# Recognition of a Tlde1 domain-containing protein by a minibinder

Target, a Tlde1 domain-containing protein: MAWTYNQRTGTLTAPDGQLTATDGYSGAGQGRNNPAMESEANVGPIPRGTYQIRSARHSVHTGPVSMDLAPGTGTHTFGRSAFLIHGDNLTHTASHGCIILRREVREQINGSTDRKLIVQ

Starting minibinder, 69 residues: SEDERILALLQNEEFTLELFRKRFGELSEEDIAYIRSQFAKYPDLEAYKRIMAKTPEQFRAAARAFNAQ

Computed backbone of the complex, before any changes:
Amino acid sequence: MAWTYNQRTGTLTAPDGQLTATDGYSGAGQGRNNPAMESEANVGPIPRGTYQIRSARHSVHTGPVSMDLAPGTGTHTFGRSAFLIHGDNLTHTASHGCIILRREVREQINGSTDRKLIVQ
Amino acid sequence: SEDERILALLQNEEFTLELFRKRFGELSEEDIAYIRSQFAKYPDLEAYKRIMAKTPEQFRAAARAFNAQ
């Protein structure tokens, strides 16, 4: 089963169908939650497709409970790379393509045995 | 530089709030709301420096005043 993140709405749905977050975002400026800019490096949201959620780590750059996202073989990333789920900054400008979610949501993902993410 | 180090920490909310906890102690929801208002109003390093220039008493008073508006 899979977690599902919606590019445009920033919503996250758990594998059991429960709406787990409504305040996620991905991308910067005009590209924030904007599917039309999906191919734009450092600006657009995380591209649609499938990803494997790696185990959480402490990152000195992206903070606690940071999880790398490995694109699935069928996912078109437009040459973009370094996708993660990580925490926010105080101004809600922490993403250049990573998915930003609250700490408790990231802990839920990390505690799950379901490690597949569908971005749609 | 020290400014560069601080700016890097300010890129993550949890690191940022820890800097303020070290200076001011435990932060209430009202304290955090005040901090966010400063980061919304000023560039990151300026917001940091403005807050850190306050004494703990001045910080609590500013937070109360902000939340009373």

The site consists mainly of two target loops, H58–P64 and G87–H92, with R103 and R106 on a helix. At the first loop, binder N12 hydrogen-bonds to the backbone of target T62, and binder F15 rests against H58, V60, G63 and P64. At the second, binder E13 makes a backbone-to-backbone hydrogen bond with target D88, and binder E13, T16, L17, R36 and F39 gather around target L90. Binder E14 forms salt bridges with target R103 and R106.

All structures and binding effects here are model predictions, and experiments might show otherwise. Every mutation is in the binder, and each mutant is built on and compared with the incumbent, the best design up to that point.

## The interface around helices 1 and 2

If Q11E+L17Q+I35F is engineered into the starting binder, the target is predicted to find it a much looser partner. Binder L17 originally leans on target L90, while Q11 grazes target D88 and N89, and I35 grazes L90. The mutant cannot be placed reliably. A new negative charge near D88 and a polar amide beside L90 are both plausible liabilities, but their effects cannot be separated from that of the bulkier F35.

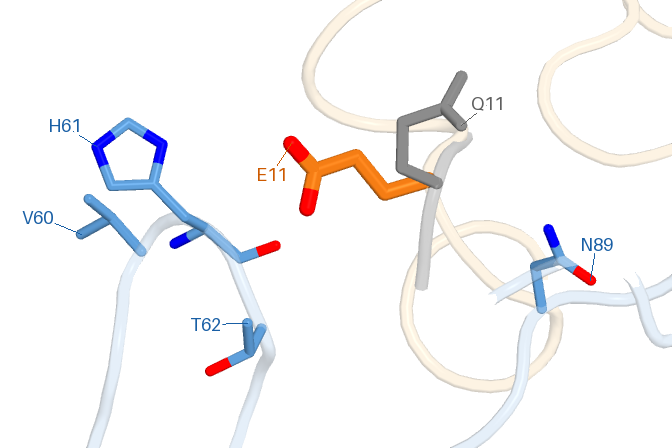
Q11E overlaid on the earlier design's pose near target V60, H61, T62 and N89, with the old side chain gray, the new one orange and target residues blue. Dashes in these pictures mark polar contacts in a single prediction; some don't hold up in repeat predictions, and the text doesn't count them.

Predicted affinity after N12S stands about level with the incumbent's. In the loop before helix 2, the shorter serine gives up the hydrogen bond to the target T62 backbone and only brushes target G63, P64, D88 and N89. That bond seems dispensable here, and the starting design stays.

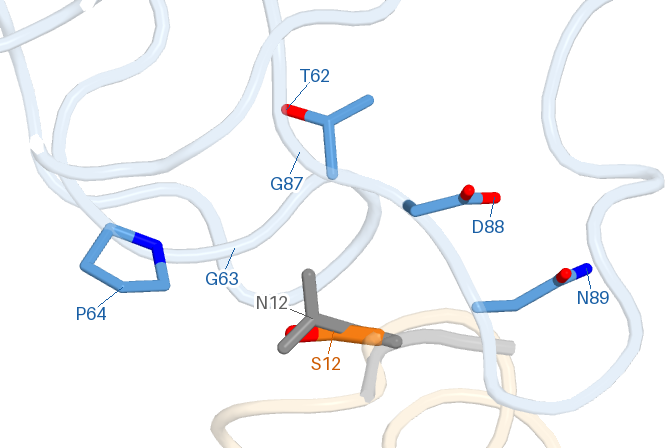
N12S with target T62, G63, P64, G87, D88 and N89.

With F15R, the binder is expected to hold the target far more loosely. The helix 2 phenylalanine lies against target H58, V60, G63 and P64, whereas the arginine mutant has no dependable bound position. A long, charged side chain may be hard to accommodate against this stretch of loop.

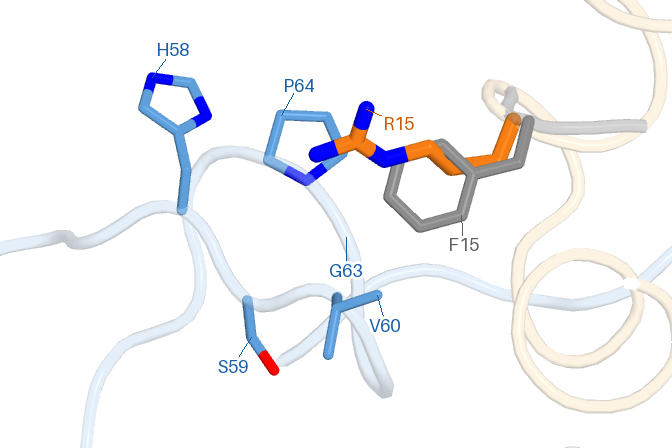
F15R with target H58, S59, V60, G63 and P64.

As long as F15M+K22R+I35L is included, the binder is predicted to underperform the incumbent. Flexible methionine replaces the ring at the first target loop, K22 has no lasting target contact to lose, and I35 is marginal to target L90. The bound arrangement becomes uncertain, and the loss cannot be assigned to any one mutation.

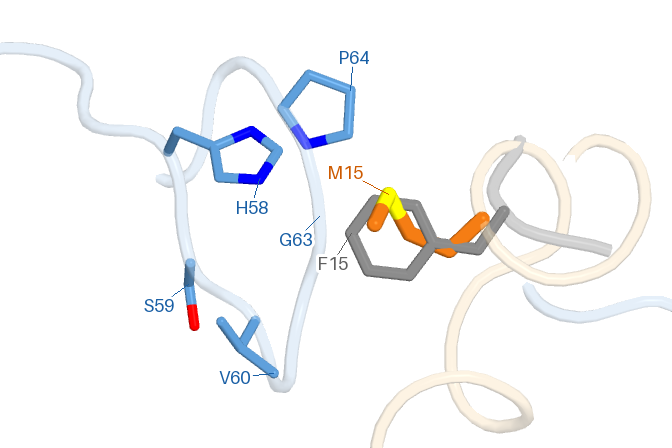
F15M with target H58, S59, V60, G63 and P64.

## Helix 3 and target L90

If F39K is introduced, the target is expected to find the binder a far looser partner. F39 on helix 3 supplies a nonpolar face to target L90, and with lysine the model cannot settle on a complex. Exchanging a flat ring for a flexible, charged chain probably spoils the leucine's shelter.

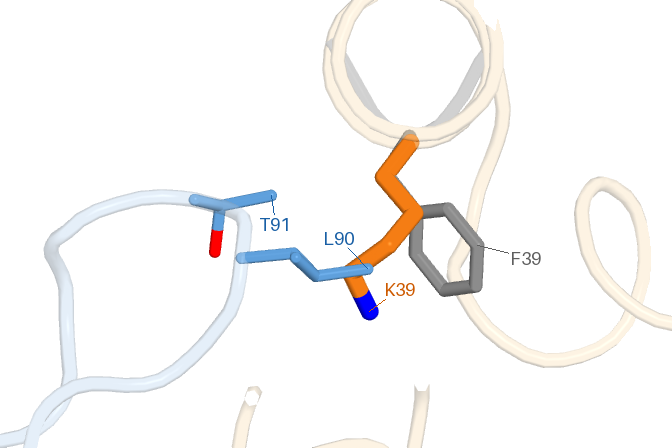
F39K overlaid on the earlier design's pose, with target L90 and T91.

Computed affinity after R36Y stands far below the incumbent's. R36, about one turn from F39, also lies against target L90, and the tyrosine mutant yields no trustworthy placement. Arginine can bend its hydrocarbon stem along a neighbor, which a broad, rigid ring may be unable to imitate.

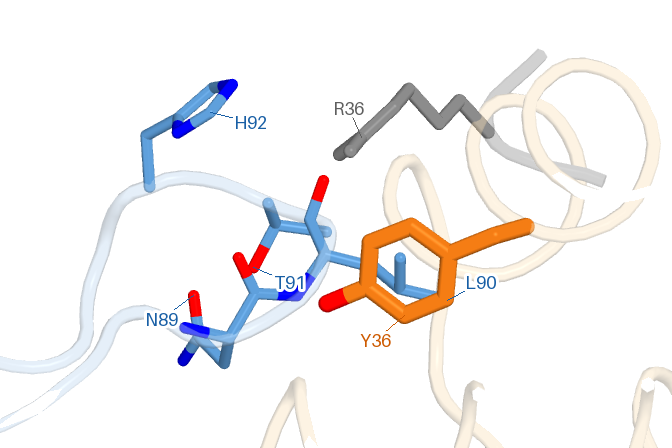
R36Y overlaid on the earlier design's pose, with target N89, L90, T91 and H92.

As for F39H, the modelled binder holds the target about as well as the incumbent, which is retained. Histidine keeps the contact that phenylalanine makes with target L90. Set beside the lysine result, this suggests that the position tolerates some polarity provided it offers a flat ring.

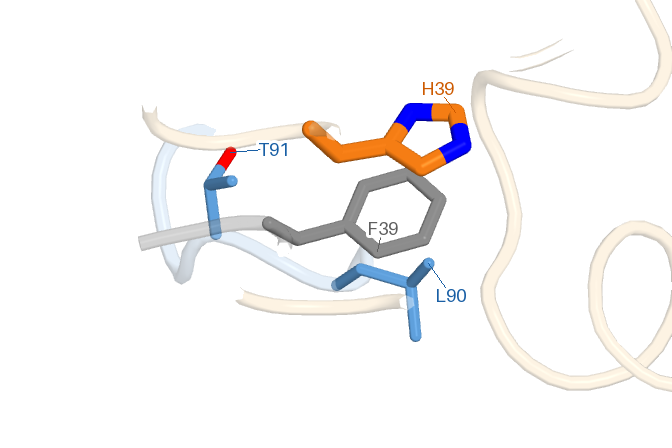
F39H with target L90 and T91.

## Helix 2 between the two target loops

As long as F15N is included, the binder is predicted to outbind the incumbent by a wide margin. Phenylalanine's contacts with target H58, V60, G63 and P64 give way to hydrogen bonds from asparagine to the backbone of target S59 and V60. On helix 1, binder A8 now meets target H61 and binder L9 meets V60.

Loops often expose backbone groups that a short amide can pair with, and the smaller residue may also let helix 1 settle closer. The long arginine and methionine side chains would be ill suited to either role. This mutant becomes the incumbent.

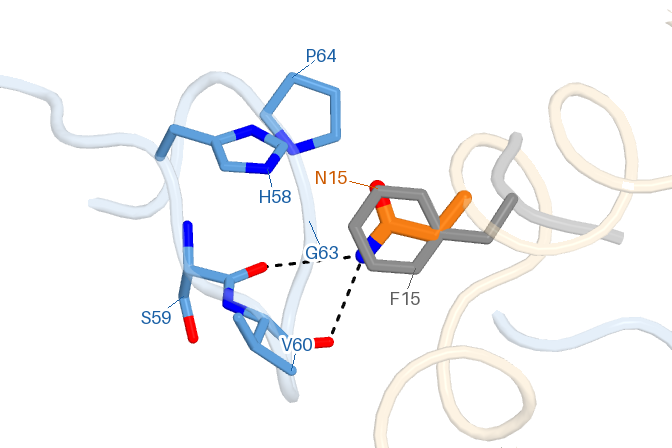
F15N with target H58, S59, V60, G63 and P64.

If L17F+E30A+A40I is added, the target is predicted to find the binder a tighter partner. In the incumbent, L17 only skims target L90, whereas F17 sits firmly against it. On helix 3, position 30 stays clear of the target and position 40 still just grazes target T91. Binder E13 also gains contact with target D88, and binder P43 with N89. Better cover for L90 is a reasonable explanation, though no mutant isolates L17F. All three mutations are carried forward.

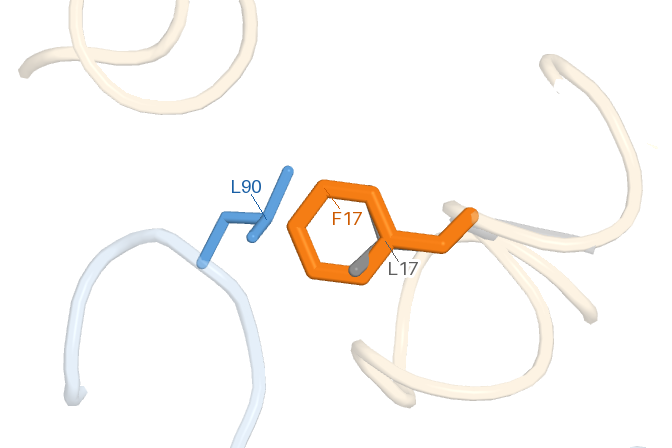
L17F with target L90.

Predicted affinity after E13Q stands far below the incumbent's. Glutamine keeps both the backbone hydrogen bond to target D88 and the contacts with D88, N89 and L90, so the contacts do not explain the loss. Since the two side chains are nearly the same shape, the negative charge may be what matters.

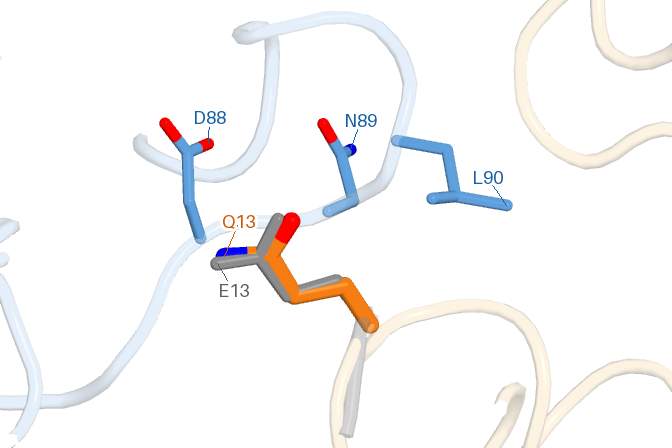
E13Q with target D88, N89 and L90.

## Helices 3 and 4 along the second target loop

With I35L, the binder is expected to hold the target far more loosely. Position 35 loses its faint touch on target L90, and binder Y42 replaces P43 against target N89. These small changes hardly account for so large a drop, although they may reflect a shift in the seating of helix 3.

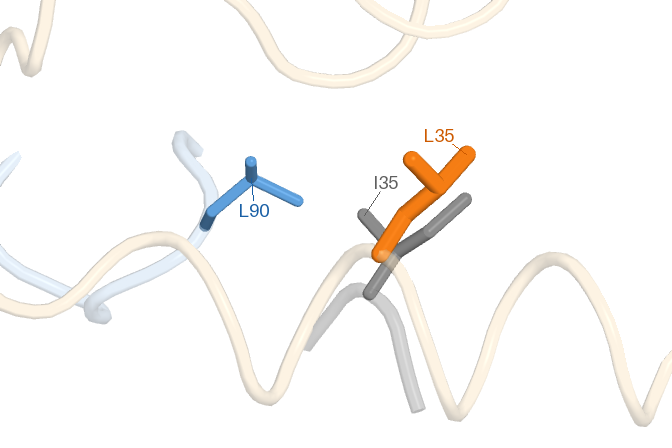
I35L with target L90.

As long as D44F is included, the binder is predicted to outbind the incumbent. D44 on helix 4 has no persistent target contact, but phenylalanine reaches target N89 and T91. Binder P43 leaves N89, and binder R36 gains a hydrogen bond to the backbone of target L90. The ring seems to extend the interface along the loop, perhaps steadying it for R36. This mutant is the new incumbent.

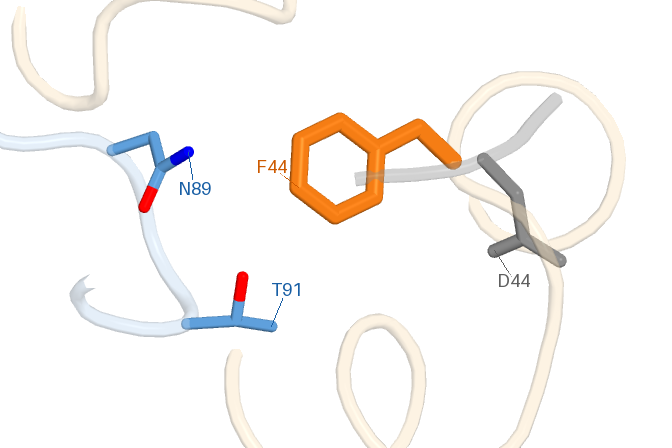
D44F with target N89 and T91.

## The acidic pair and the surroundings of target L90

If E13Q+E14Q+F39L is engineered in, the target is expected to find the binder a much looser partner. In the incumbent, E13 lies along target D88–L90, E14 touches target P64 and pairs with R103 and R106, and F39 covers L90. The mutant has no convincing bound arrangement. Neutral Q14 cannot form salt bridges and L39 lacks a ring, but E13Q is already very costly alone, so their shares are unknown.

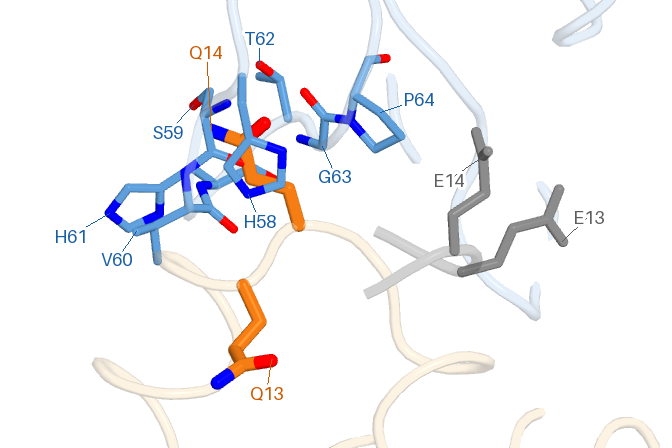
E14Q and E13Q overlaid on the earlier design's pose, with the target loop from H58 to P64.

Computed affinity after E26P+E29A+I35L stands roughly level with that of the incumbent, which stays. Loop position 26 and helix 3 position 29 are away from the target before and after. L35 again loses touch with target L90, and binder N15 loses its bond to target S59. The earlier penalty for I35L does not recur. The accompanying mutations or the presence of F44 may offset it, but the contacts do not show how.

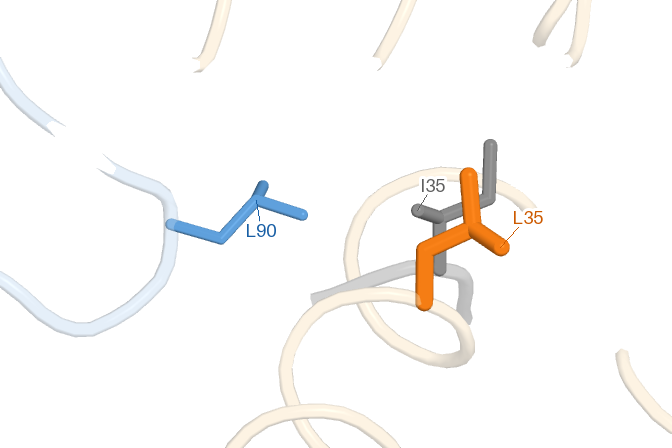
I35L, from the triple mutant, with target L90.

With F44L, the modelled binder holds the target more loosely. Leucine fails to keep the ring's contacts with target N89 and T91, and the bond from binder R36 to the target L90 backbone disappears. Since neither aspartate nor leucine engages the loop, reach and a broad face seem to count for more than nonpolar character alone.

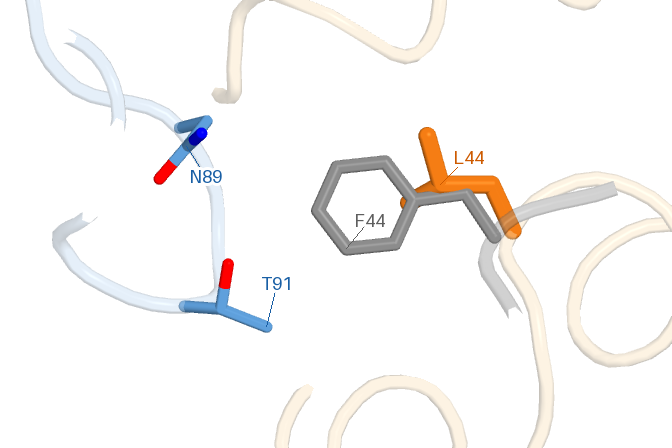
F44L with target N89 and T91.

As long as R36L is included, the binder is predicted to underperform the incumbent. Leucine still rests against target L90 but cannot hydrogen-bond to its backbone. Arginine apparently serves twice, with a stem for nonpolar contact and a tip for the bond, and neither leucine nor the earlier tyrosine proves an adequate substitute.

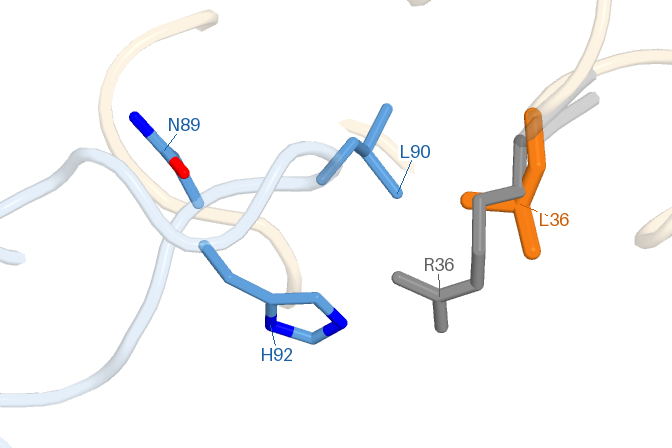
R36L with target N89, L90 and H92.

If Q11L+E13V+F17L is introduced, the target is expected to find the binder a far looser partner. Position 11 remains at the fringe of target H61, D88 and N89, and V13 keeps the backbone bond and contacts of E13. L17 merely skims target L90, and binder N15 loses its bond to target S59. Thinner cover for L90 and the missing charge at position 13 could both contribute.

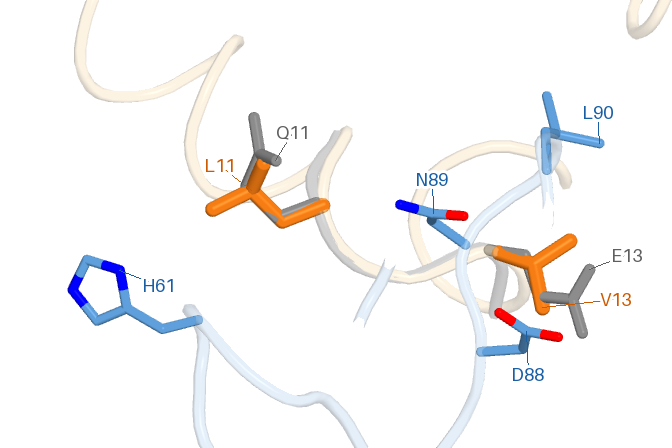
E13V and Q11L with target H61, D88, N89 and L90.

Predicted affinity after E13L stands far below the incumbent's. Glutamate lies against target D88, N89 and L90, whereas the leucine mutant cannot be positioned with any certainty. Although L90 is close by, a nonpolar side chain does no better here than glutamine, again pointing to a role for the carboxylate.

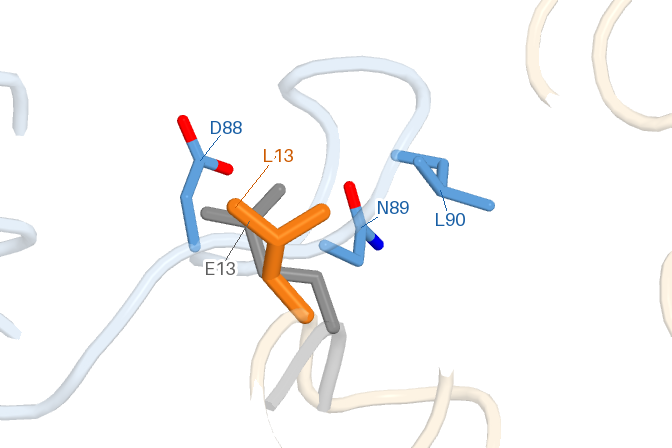
E13L with target D88, N89 and L90.

As for L9I+E13A+I35Y, the binder is expected to hold the target much more loosely. The mutations alter the L9 contact with target V60, trim E13 beside target D88–L90, and put a large ring at the edge of L90. No reliable complex emerges. The causes are entangled, but every mutant lacking E13 shows a large predicted loss.

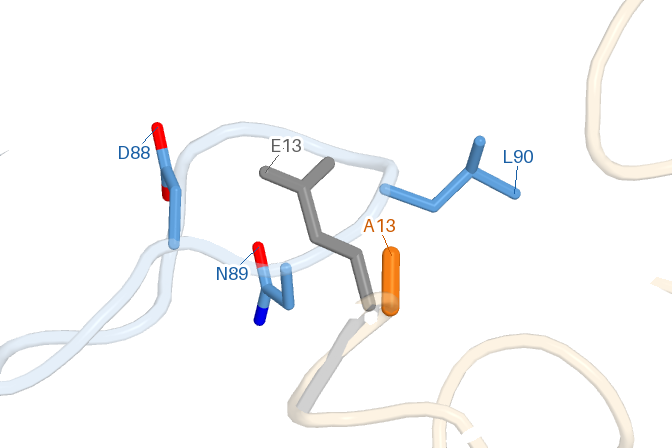
E13A with target D88, N89 and L90.

## The assembled interface

The best design overall is F15N+L17F+E30A+A40I+D44F. It is predicted to bind far better than the starting design, and its interface is modelled with confidence.

Final sequence: SEDERILALLQNEENTFELFRKRFGELSEADIAYIRSQFIKYPFLEAYKRIMAKTPEQFRAAARAFNAQ

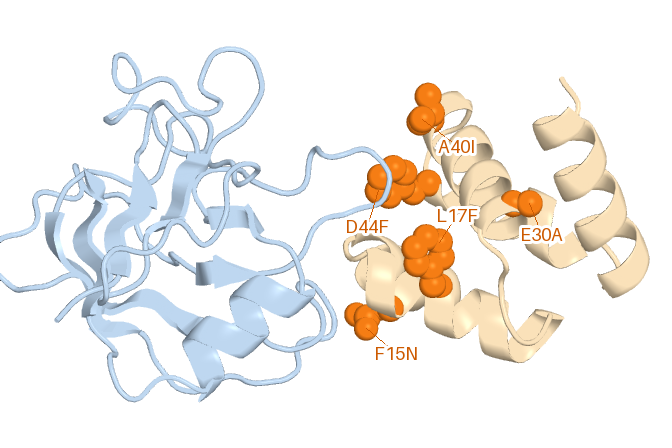
The final complex, with the target pale blue, the binder pale orange and the side chains that differ from the start as orange spheres.

At the first target loop, the predictions favor a short amide at binder position 15, bonded to the backbone of target S59 and V60, with binder A8 and L9 against target H61 and V60. Position 12 accepts asparagine or serine. They strongly favor glutamate at binder position 13, although the contacts do not reveal why. Binder E14 complements target R103 and R106, but its contribution is never tested alone.

At the second loop, the predictions favor enclosing target L90 with binder T16, F17, R36 and a ring at position 39, either phenylalanine or histidine. Arginine at 36 also bonds to the target backbone, and phenylalanine at 44 reaches target N89 and T91. They disfavor replacing E13, placing arginine at 15, lysine at 39, tyrosine or leucine at 36, or leucine at 44. They also counsel caution at position 35, where the effect of even a conservative mutation appears to depend on the rest of the binder.